The surface of the ester cyclase covered by this binder consisted mainly of β-strands, bordered by loops and a short stretch of helix, and it presented a mixture of hydrophobic, polar and acidic side chains. The binder was a miniprotein of 76 residues. All structures and outcomes described here were predicted by computation, and none was measured in an experiment.

Target sequence: MTDRETTIRIAEQMDEFWNERNLALAEEFIAEEFVGHMIGDDDLHGRDEYTAWAEGVAAMFPDFELEFEPMFVEDELLCGQWTLTGTHEGLLPDLGIEPTGKEVEFSGLFIDRLADGRVVEMWHQIDYLTLMQQLGAISE

Starting binder sequence: MRKYSFEEIDEMVSEVGELLDKGRYVKAAILFMAVLTLAAENNPISAGYDKESKSFVLKVYDFETGEVEEFRAKAN

Folding the sequences together gives this model.
């Protein structure tokens, strides 16, 4: 069972990992046996794939910033919404979209299951439809 | 895979609202994520939490017909 202080630390480490690109933090807050269930995408397995995911986002949107609002906590679960702002400057491999140079603002929802002070399992949804509409890849 | 009707999605989203009404925010998010998973199997979706209305919002798109159906889970 994860206490409140530990949950807050994990949320802070997640923010630093993503927003400051402190990728070494994955060894502290992501479990070695981590599994990420990405709705509409392949699962992520382990710290290396979590880190590779962040590297991919930085390649697609080098100037990205994430805002985590709101966040809710109950028992061993941490969930919330992130909003990404940035500029589309790299290939979107999942969507096959070449760089457009357009500014983007899109969101996702996550649920993290915590164990032993680390994220062991994640369920994650990305609002790709909003992104594709912003990039002009589909009509609104 | 099973195809879920908009009526079935609406019923599940209503259950998310009931959990929000009870103050069970994380369980509401869990159920909402499950609804997103099922809805996305049949149609493109857009989803998020609307801070101003304090609602989980799901939009289900049918690009062949141009129809968009919106579902909102909000505490009463």
């Amino acid at each position: 069972m994860t206490d409140r202080e530990t949950t807050i630390r994990i949320a802070e480490q997640m923010d630093e990992f993503w927003n400051e690109r402190n990728l070494a933090l994955a060894e502290e807050f992501i479990a070695e046996e981590f599994v990420g269930h990405m709705i509409g995408d392949d699962d992520l397995h382990g710290r290396d794939e979590y880190t590779a995911w962040a590297e991919g986002v930085a390649a697609m949107f080098p100037d990205f910033e994430l805002e985590f609002e709101p966040m809710f906590v109950e028992d061993e679960l941490l969930c919330g919404q992130w909003t990404l702002t940035g500029t589309h400057e790299g290939l979107l491999p999942d969507l096959g979209i070449e760089p457009t140079g357009k500014e983007v603002e899109f969101s996702g929802l996550f649920i993290d299951r915590l164990a032993d002070g680390r994220v062991v399992e994640m369920w994650h949804q990305i609002d790709y439809l909003t992104l594709m509409q912003q990039l002009g890849a589909i009509s609104e | 895979m099973r195809k879920y009707s908009f009526e079935e999605i609406d019923e599940m989203v209503s259950e998310v609202g009931e959990l929000l009404d009870k103050g069970r925010y994380v369980k509401a998010a869990i159920l909402f994520m499950a609804v997103l998973t099922l809805a996305a199997e049949n149609n493109p979706i857009s989803a998020g939490y609307d801070k101003e209305s304090k609602s989980f919002v799901l939009k289900v798109y049918d690009f062949e017909t141009g129809e968009v159906e919106e579902f909102r889970a909000k505490a009463n």

In the starting model, the binder's second helix lay across the target's strands, from Phe72 and Cys79 to Leu109, Ile111 and Gln125. Its strands and loops reached the target near Pro70 and Leu129. Each variant was made from the best design so far, called the reference, and compared with it.

The first replacement was Phe63 to Leu, in a binder loop where the ring had rested on target Leu129 and Ile138. In terms of predicted binding, it left the binder on par with the reference, and it was not kept. The leucine found no lasting contact, which suggested that the ring's packing had contributed little.

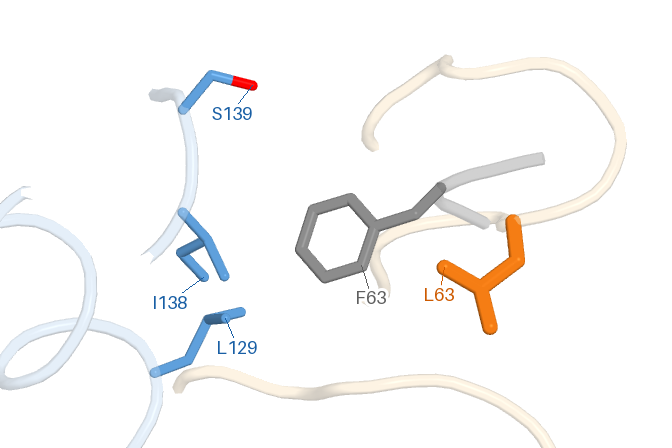
Binder Phe63 (gray) to Leu (orange), with target Leu129, Ile138 and Ser139 in blue. These views use one predicted model apiece and draw its polar contacts as dashes; only those that persist from model to model count as bonds in the text.

Ile45, in the binder's first strand, only grazed target Gln125, Asp127 and Leu129. Following the replacement of Ile45 by His, the target was predicted to be bound less well than by the reference. The histidine formed backbone-to-backbone hydrogen bonds with target Tyr128 and Leu129, and several contacts shifted elsewhere. The new bonds did not explain the decline, though placing a more polar side chain here may have carried a cost.

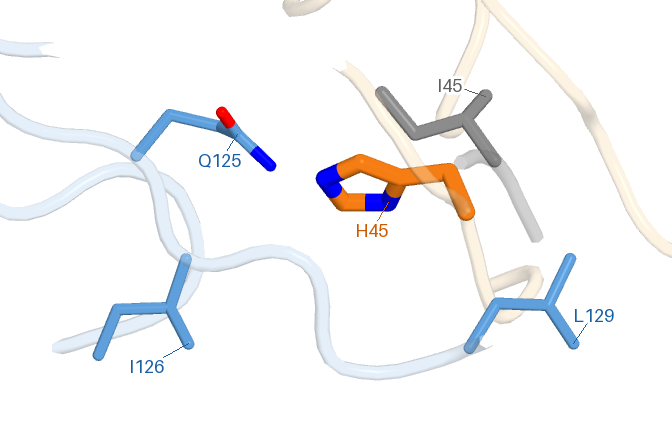
Binder Ile45 to His, with target Gln125, Ile126 and Leu129.

Another variant changed Ala47 to Gln in the same strand, where the alanine had made slight contact with target Ser107, Gln125 and Asp127. Relative to the reference, the computed affinity was lowered. The glutamine packed against Gln125 and Asp127, while binder Met33 lost target Phe110 and binder Phe63 lost target Leu129. Accommodating the longer side chain may have disturbed the fit elsewhere.

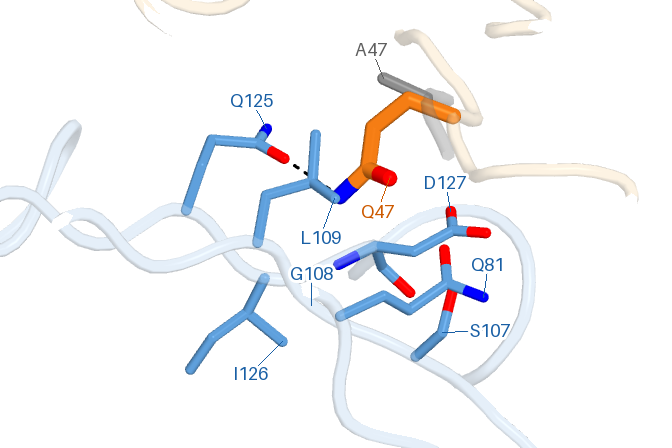
Binder Ala47 to Gln, with target residues including Ser107, Gln125 and Asp127.

Val26, in the binder's second helix, sat among target Phe72, Val73, Glu74, Leu77 and Cys79. When Val26 to Ala was introduced, the verdict for modelled binding was essentially no change, and valine stayed. The alanine retained only Leu77, but new contacts appeared, including binder Ala29 with target Ile111 and a salt bridge from binder Lys51 to target Glu69. These may have offset the loss.

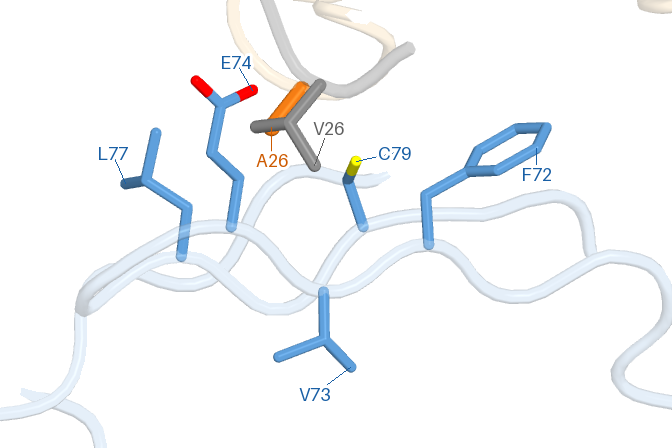
Binder Val26 to Ala, with target Phe72, Val73, Glu74, Leu77 and Cys79.

Tyr61 to Val removed a ring in the binder's second strand that had leaned on target Leu129. The resulting binder was expected to hold the target about as well as the reference, which remained in place. Valine scarcely reached Leu129, and binder Phe63 lost its contact there too. As at position 63, aromatic packing on this leucine appeared dispensable.

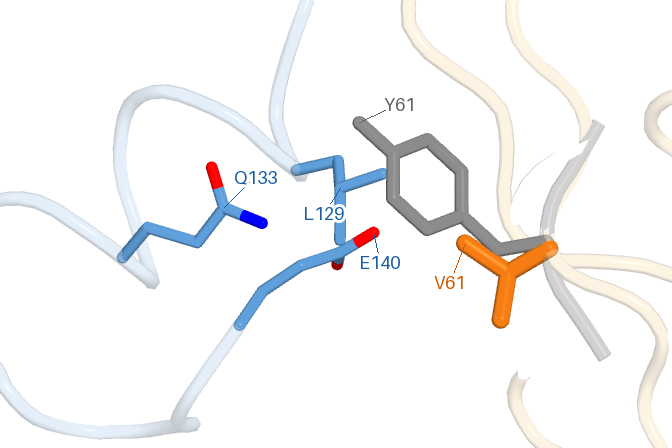
Binder Tyr61 to Val, with target Leu129, Gln133 and Glu140.

Ala40, in the binder's second helix, had no stable contact with the target. Following the change of Ala40 to Trp, binding was predicted to be far worse than that of the reference. The binder could no longer be placed reliably on the target, so no new contacts could be read. The large, rigid indole may have exceeded the available space.

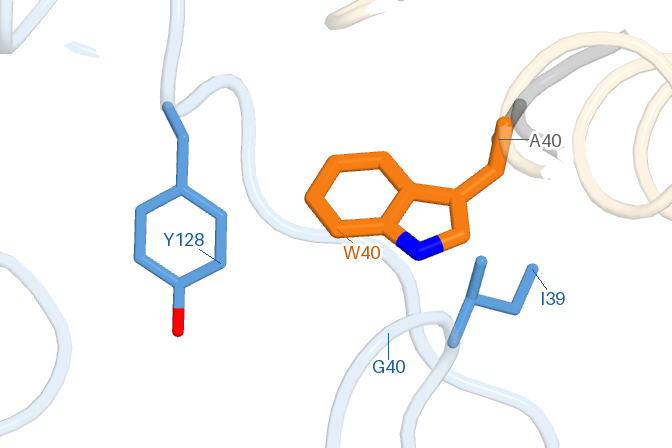
Binder Ala40 to Trp, with target Ile39, Gly40 and Tyr128.

The next replacement, Ala40 to Met, started from the same unengaged alanine. Relative to the reference, the predicted affinity was raised, and this variant became the new reference. Methionine reached Ile39 in a target loop, although binder Ser46 ceased to pack against target Leu129. A slender, flexible chain could probably span a gap that alanine left open and tryptophan could not fit.

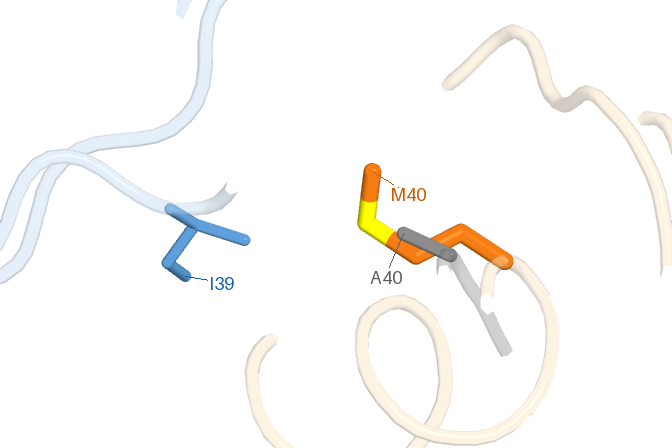
Binder Ala40 to Met, with target Ile39.

Met33, in the middle of the binder's second helix, lay against target Ile39, Leu109 and Ile111. When Met33 to Asn was introduced, the verdict for computed binding was severe impairment. Of those partners, asparagine kept only Ile111, and added packing by binder Ser46 and Tyr49 did not make up the difference. A short amide, costly to strip of water, was presumably a poor match for this hydrophobic patch.

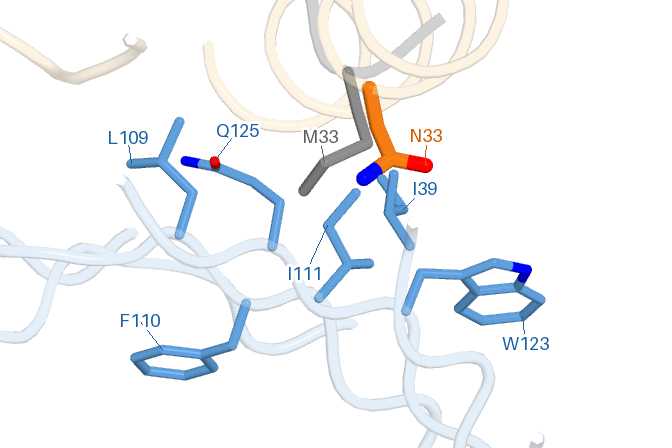
Binder Met33 to Asn, with target residues including Ile39, Leu109 and Ile111.

Val26 to Glu altered the binder residue that contacted target Phe72, Val73, Glu74, Leu77 and Cys79. In terms of predicted binding, it made the binder far inferior to the reference. No dependable bound arrangement emerged. Since alanine had been tolerated, the likely difficulty was the arrival of a longer, charged side chain among nonpolar residues and beside the acidic Glu74.

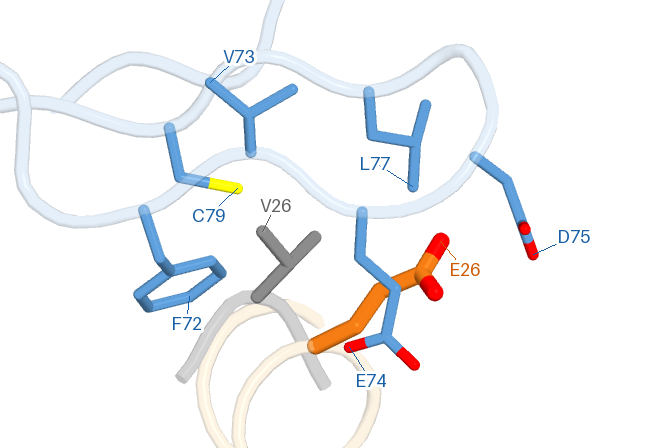
Binder Val26 to Glu, with target residues including Phe72, Glu74, Asp75 and Leu77.

Binder Leu36, on the same helix, rested against target Gln125. After the change of Leu36 to Tyr, the target was expected to be bound much more weakly than by the reference. The binder's position became too uncertain for contacts to be assigned. One plausible reading was that the space between helix and sheet admitted leucine but not a longer ring with a hydroxyl at its tip.

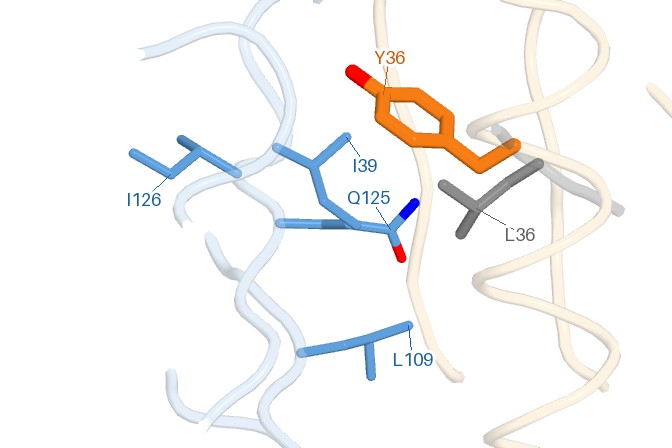
Binder Leu36 to Tyr, with target Ile39, Leu109, Gln125 and Ile126.

Arg24 to Met concerned a binder loop residue that formed a salt bridge with target Glu74. Compared with the reference, the modelled affinity was reduced. Methionine made no persistent contact with the target. The simplest inference was that an ion pair had been given up with nothing in return.

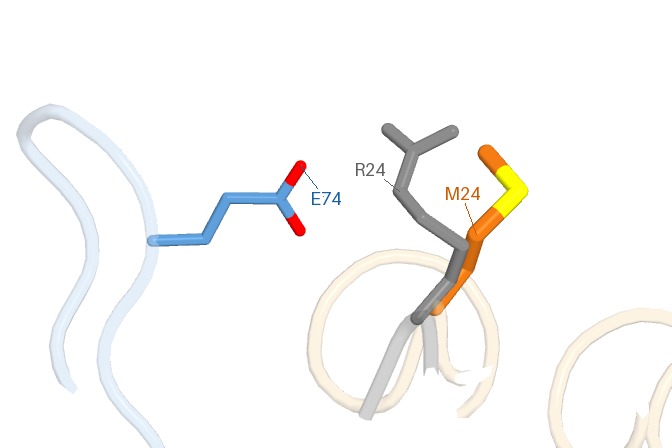
Binder Arg24 to Met, with target Glu74.

Tyr49, in the binder's first strand, lay on target Pro70 and made a backbone hydrogen bond to target Gln81. With Tyr49 to Leu, the prediction for binding was impairment. Leucine preserved both interactions, so the contacts alone did not account for the result. A flat aromatic face may have covered the proline ring better than a branched chain did.

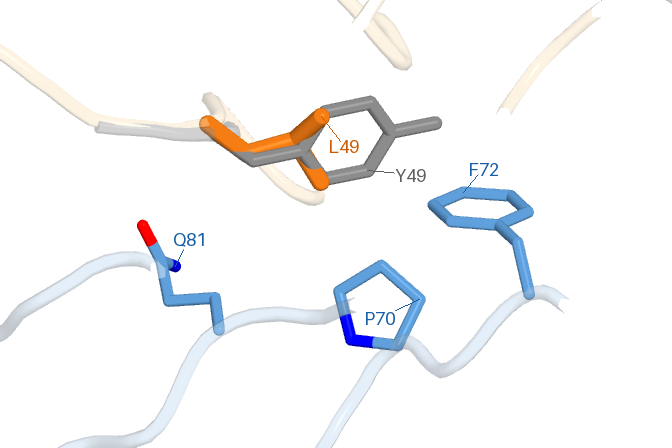
Binder Tyr49 to Leu, with target Pro70, Phe72 and Gln81.

Lys27 to Glu reversed a charge on the binder's second helix, where the lysine had only brushed target Glu74. For binding the target, the variant was predicted to be superior to the reference, and Glu27 was carried forward with Met40. The glutamate lay near the like charge of Glu74, and the salt bridge from binder Arg24 to that residue disappeared. Both changes would ordinarily be unfavorable, so the contacts left the gain unexplained. The result also suggested that the bridge was not essential.

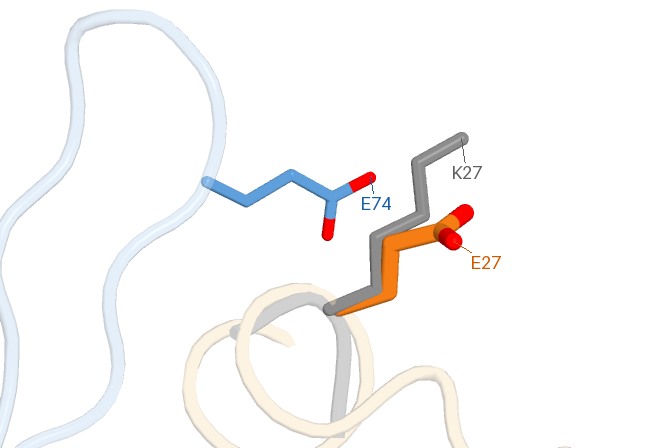
Binder Lys27 to Glu, with target Glu74.

Binder Ala29, also in the second helix, made only marginal contact with target Cys79 and Ile111. Following the change of Ala29 to Phe, the target was computed to be bound better than by the reference, and Phe29 joined the retained replacements. The ring packed against target Phe72, Cys79, Gly80, Leu109 and Ile111, while binder Met33 exchanged target Phe110 for Trp123 and His124. Phenylalanine probably filled a hydrophobic hollow that the methyl group had left largely vacant.

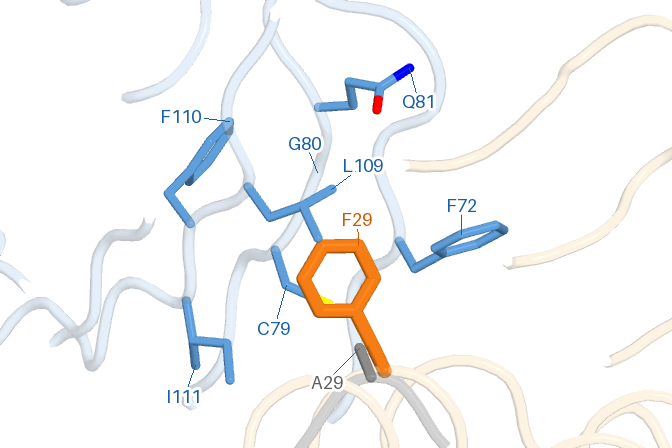
Binder Ala29 to Phe, with target residues including Phe72, Cys79, Leu109 and Ile111.

Met33 to Asn was then examined in this new background, where the binder's methionine touched target Leu109, Ile111, Trp123 and His124. Relative to the reference, the predicted affinity fell sharply. This time the model gave no trustworthy placement of the binder. The neighboring Phe29 apparently could not stand in for the methionine's packing.

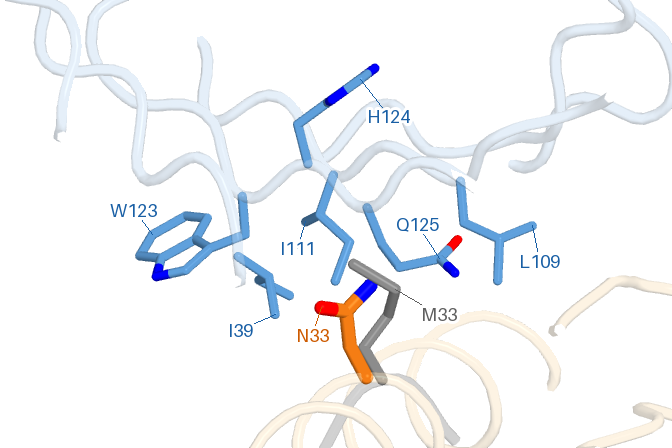
Binder Met33 to Asn, with target residues including Leu109, Ile111, Trp123 and His124.

Lys59, in the binder's second strand, had no regular partner on the target. When Lys59 to Arg was introduced, the verdict for expected binding was no appreciable change, and lysine was retained. Arginine likewise stayed clear of the target, consistent with a charge-preserving exchange outside the interface.

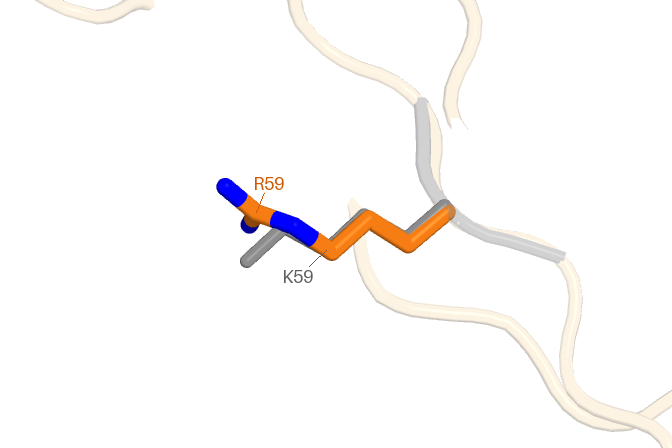
Binder Lys59 to Arg, with no target residue near enough to be drawn.

Met33 to Gln placed an amide of roughly methionine's length at the binder position that met target Leu109, Ile111, Trp123 and His124. In terms of modelled binding, it left the binder far below the reference. Glutamine hydrogen-bonded to the backbone of Leu109 and Trp123 but packed only against Ile111. Together with the asparagine variants, this implied that the site required nonpolar character, and that the hydrogen bonds did not repay the cost of burying an amide.

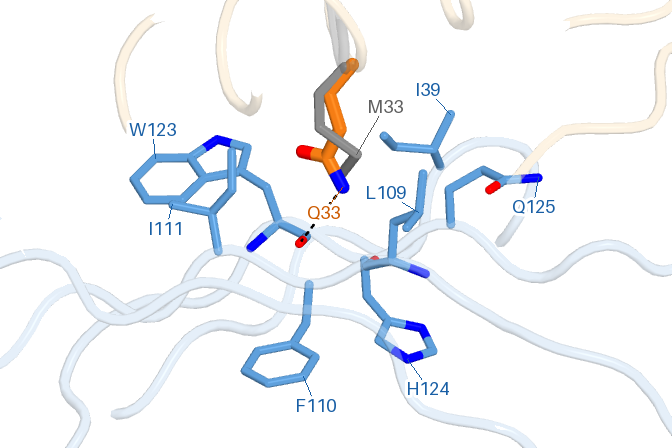
Binder Met33 to Gln, with target residues including Leu109, Ile111, Trp123 and His124.

The best design overall combined Ala40 to Met, Lys27 to Glu and Ala29 to Phe. It was predicted to bind far better than the starting design, and its interface was modelled with confidence.

Final binder sequence: MRKYSFEEIDEMVSEVGELLDKGRYVEAFILFMAVLTLAMENNPISAGYDKESKSFVLKVYDFETGEVEEFRAKAN

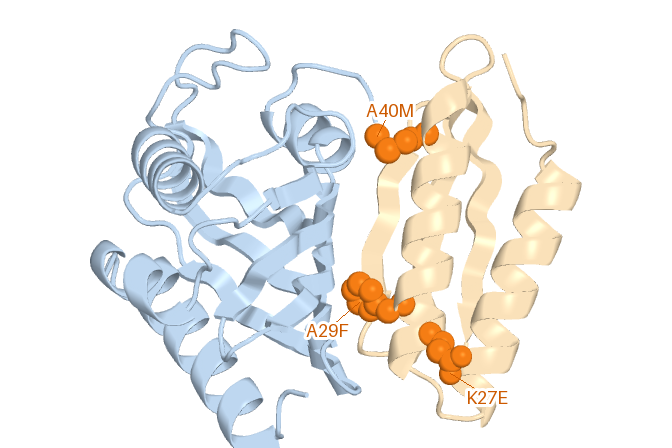
The final complex, with the target in pale blue, the binder in pale orange and the side chains that differ from the start as orange spheres.

For this target, the predictions favored a hydrophobic helical face laid across the sheet. At its center were binder Phe29, an aromatic ring reaching from target Phe72 to Leu109 and Ile111, and binder Met33, a long nonpolar chain extending to target Trp123 and His124. Flanking them, the binder did best with a small nonpolar residue at position 26, leucine at 36 and a flexible methionine at 40 against target Ile39. Beyond the helix, the models preferred binder Tyr49 over target Pro70, along with Ile45 and the small Ala47. Near target Glu74 they preferred arginine to methionine at binder position 24 and, for unclear reasons, glutamate to lysine at 27. Binder positions 59, 61 and 63 tolerated the replacements tried. The predictions weighed most heavily against polar amides at binder position 33, glutamate at 26, and bulky aromatic rings at 36 and 40.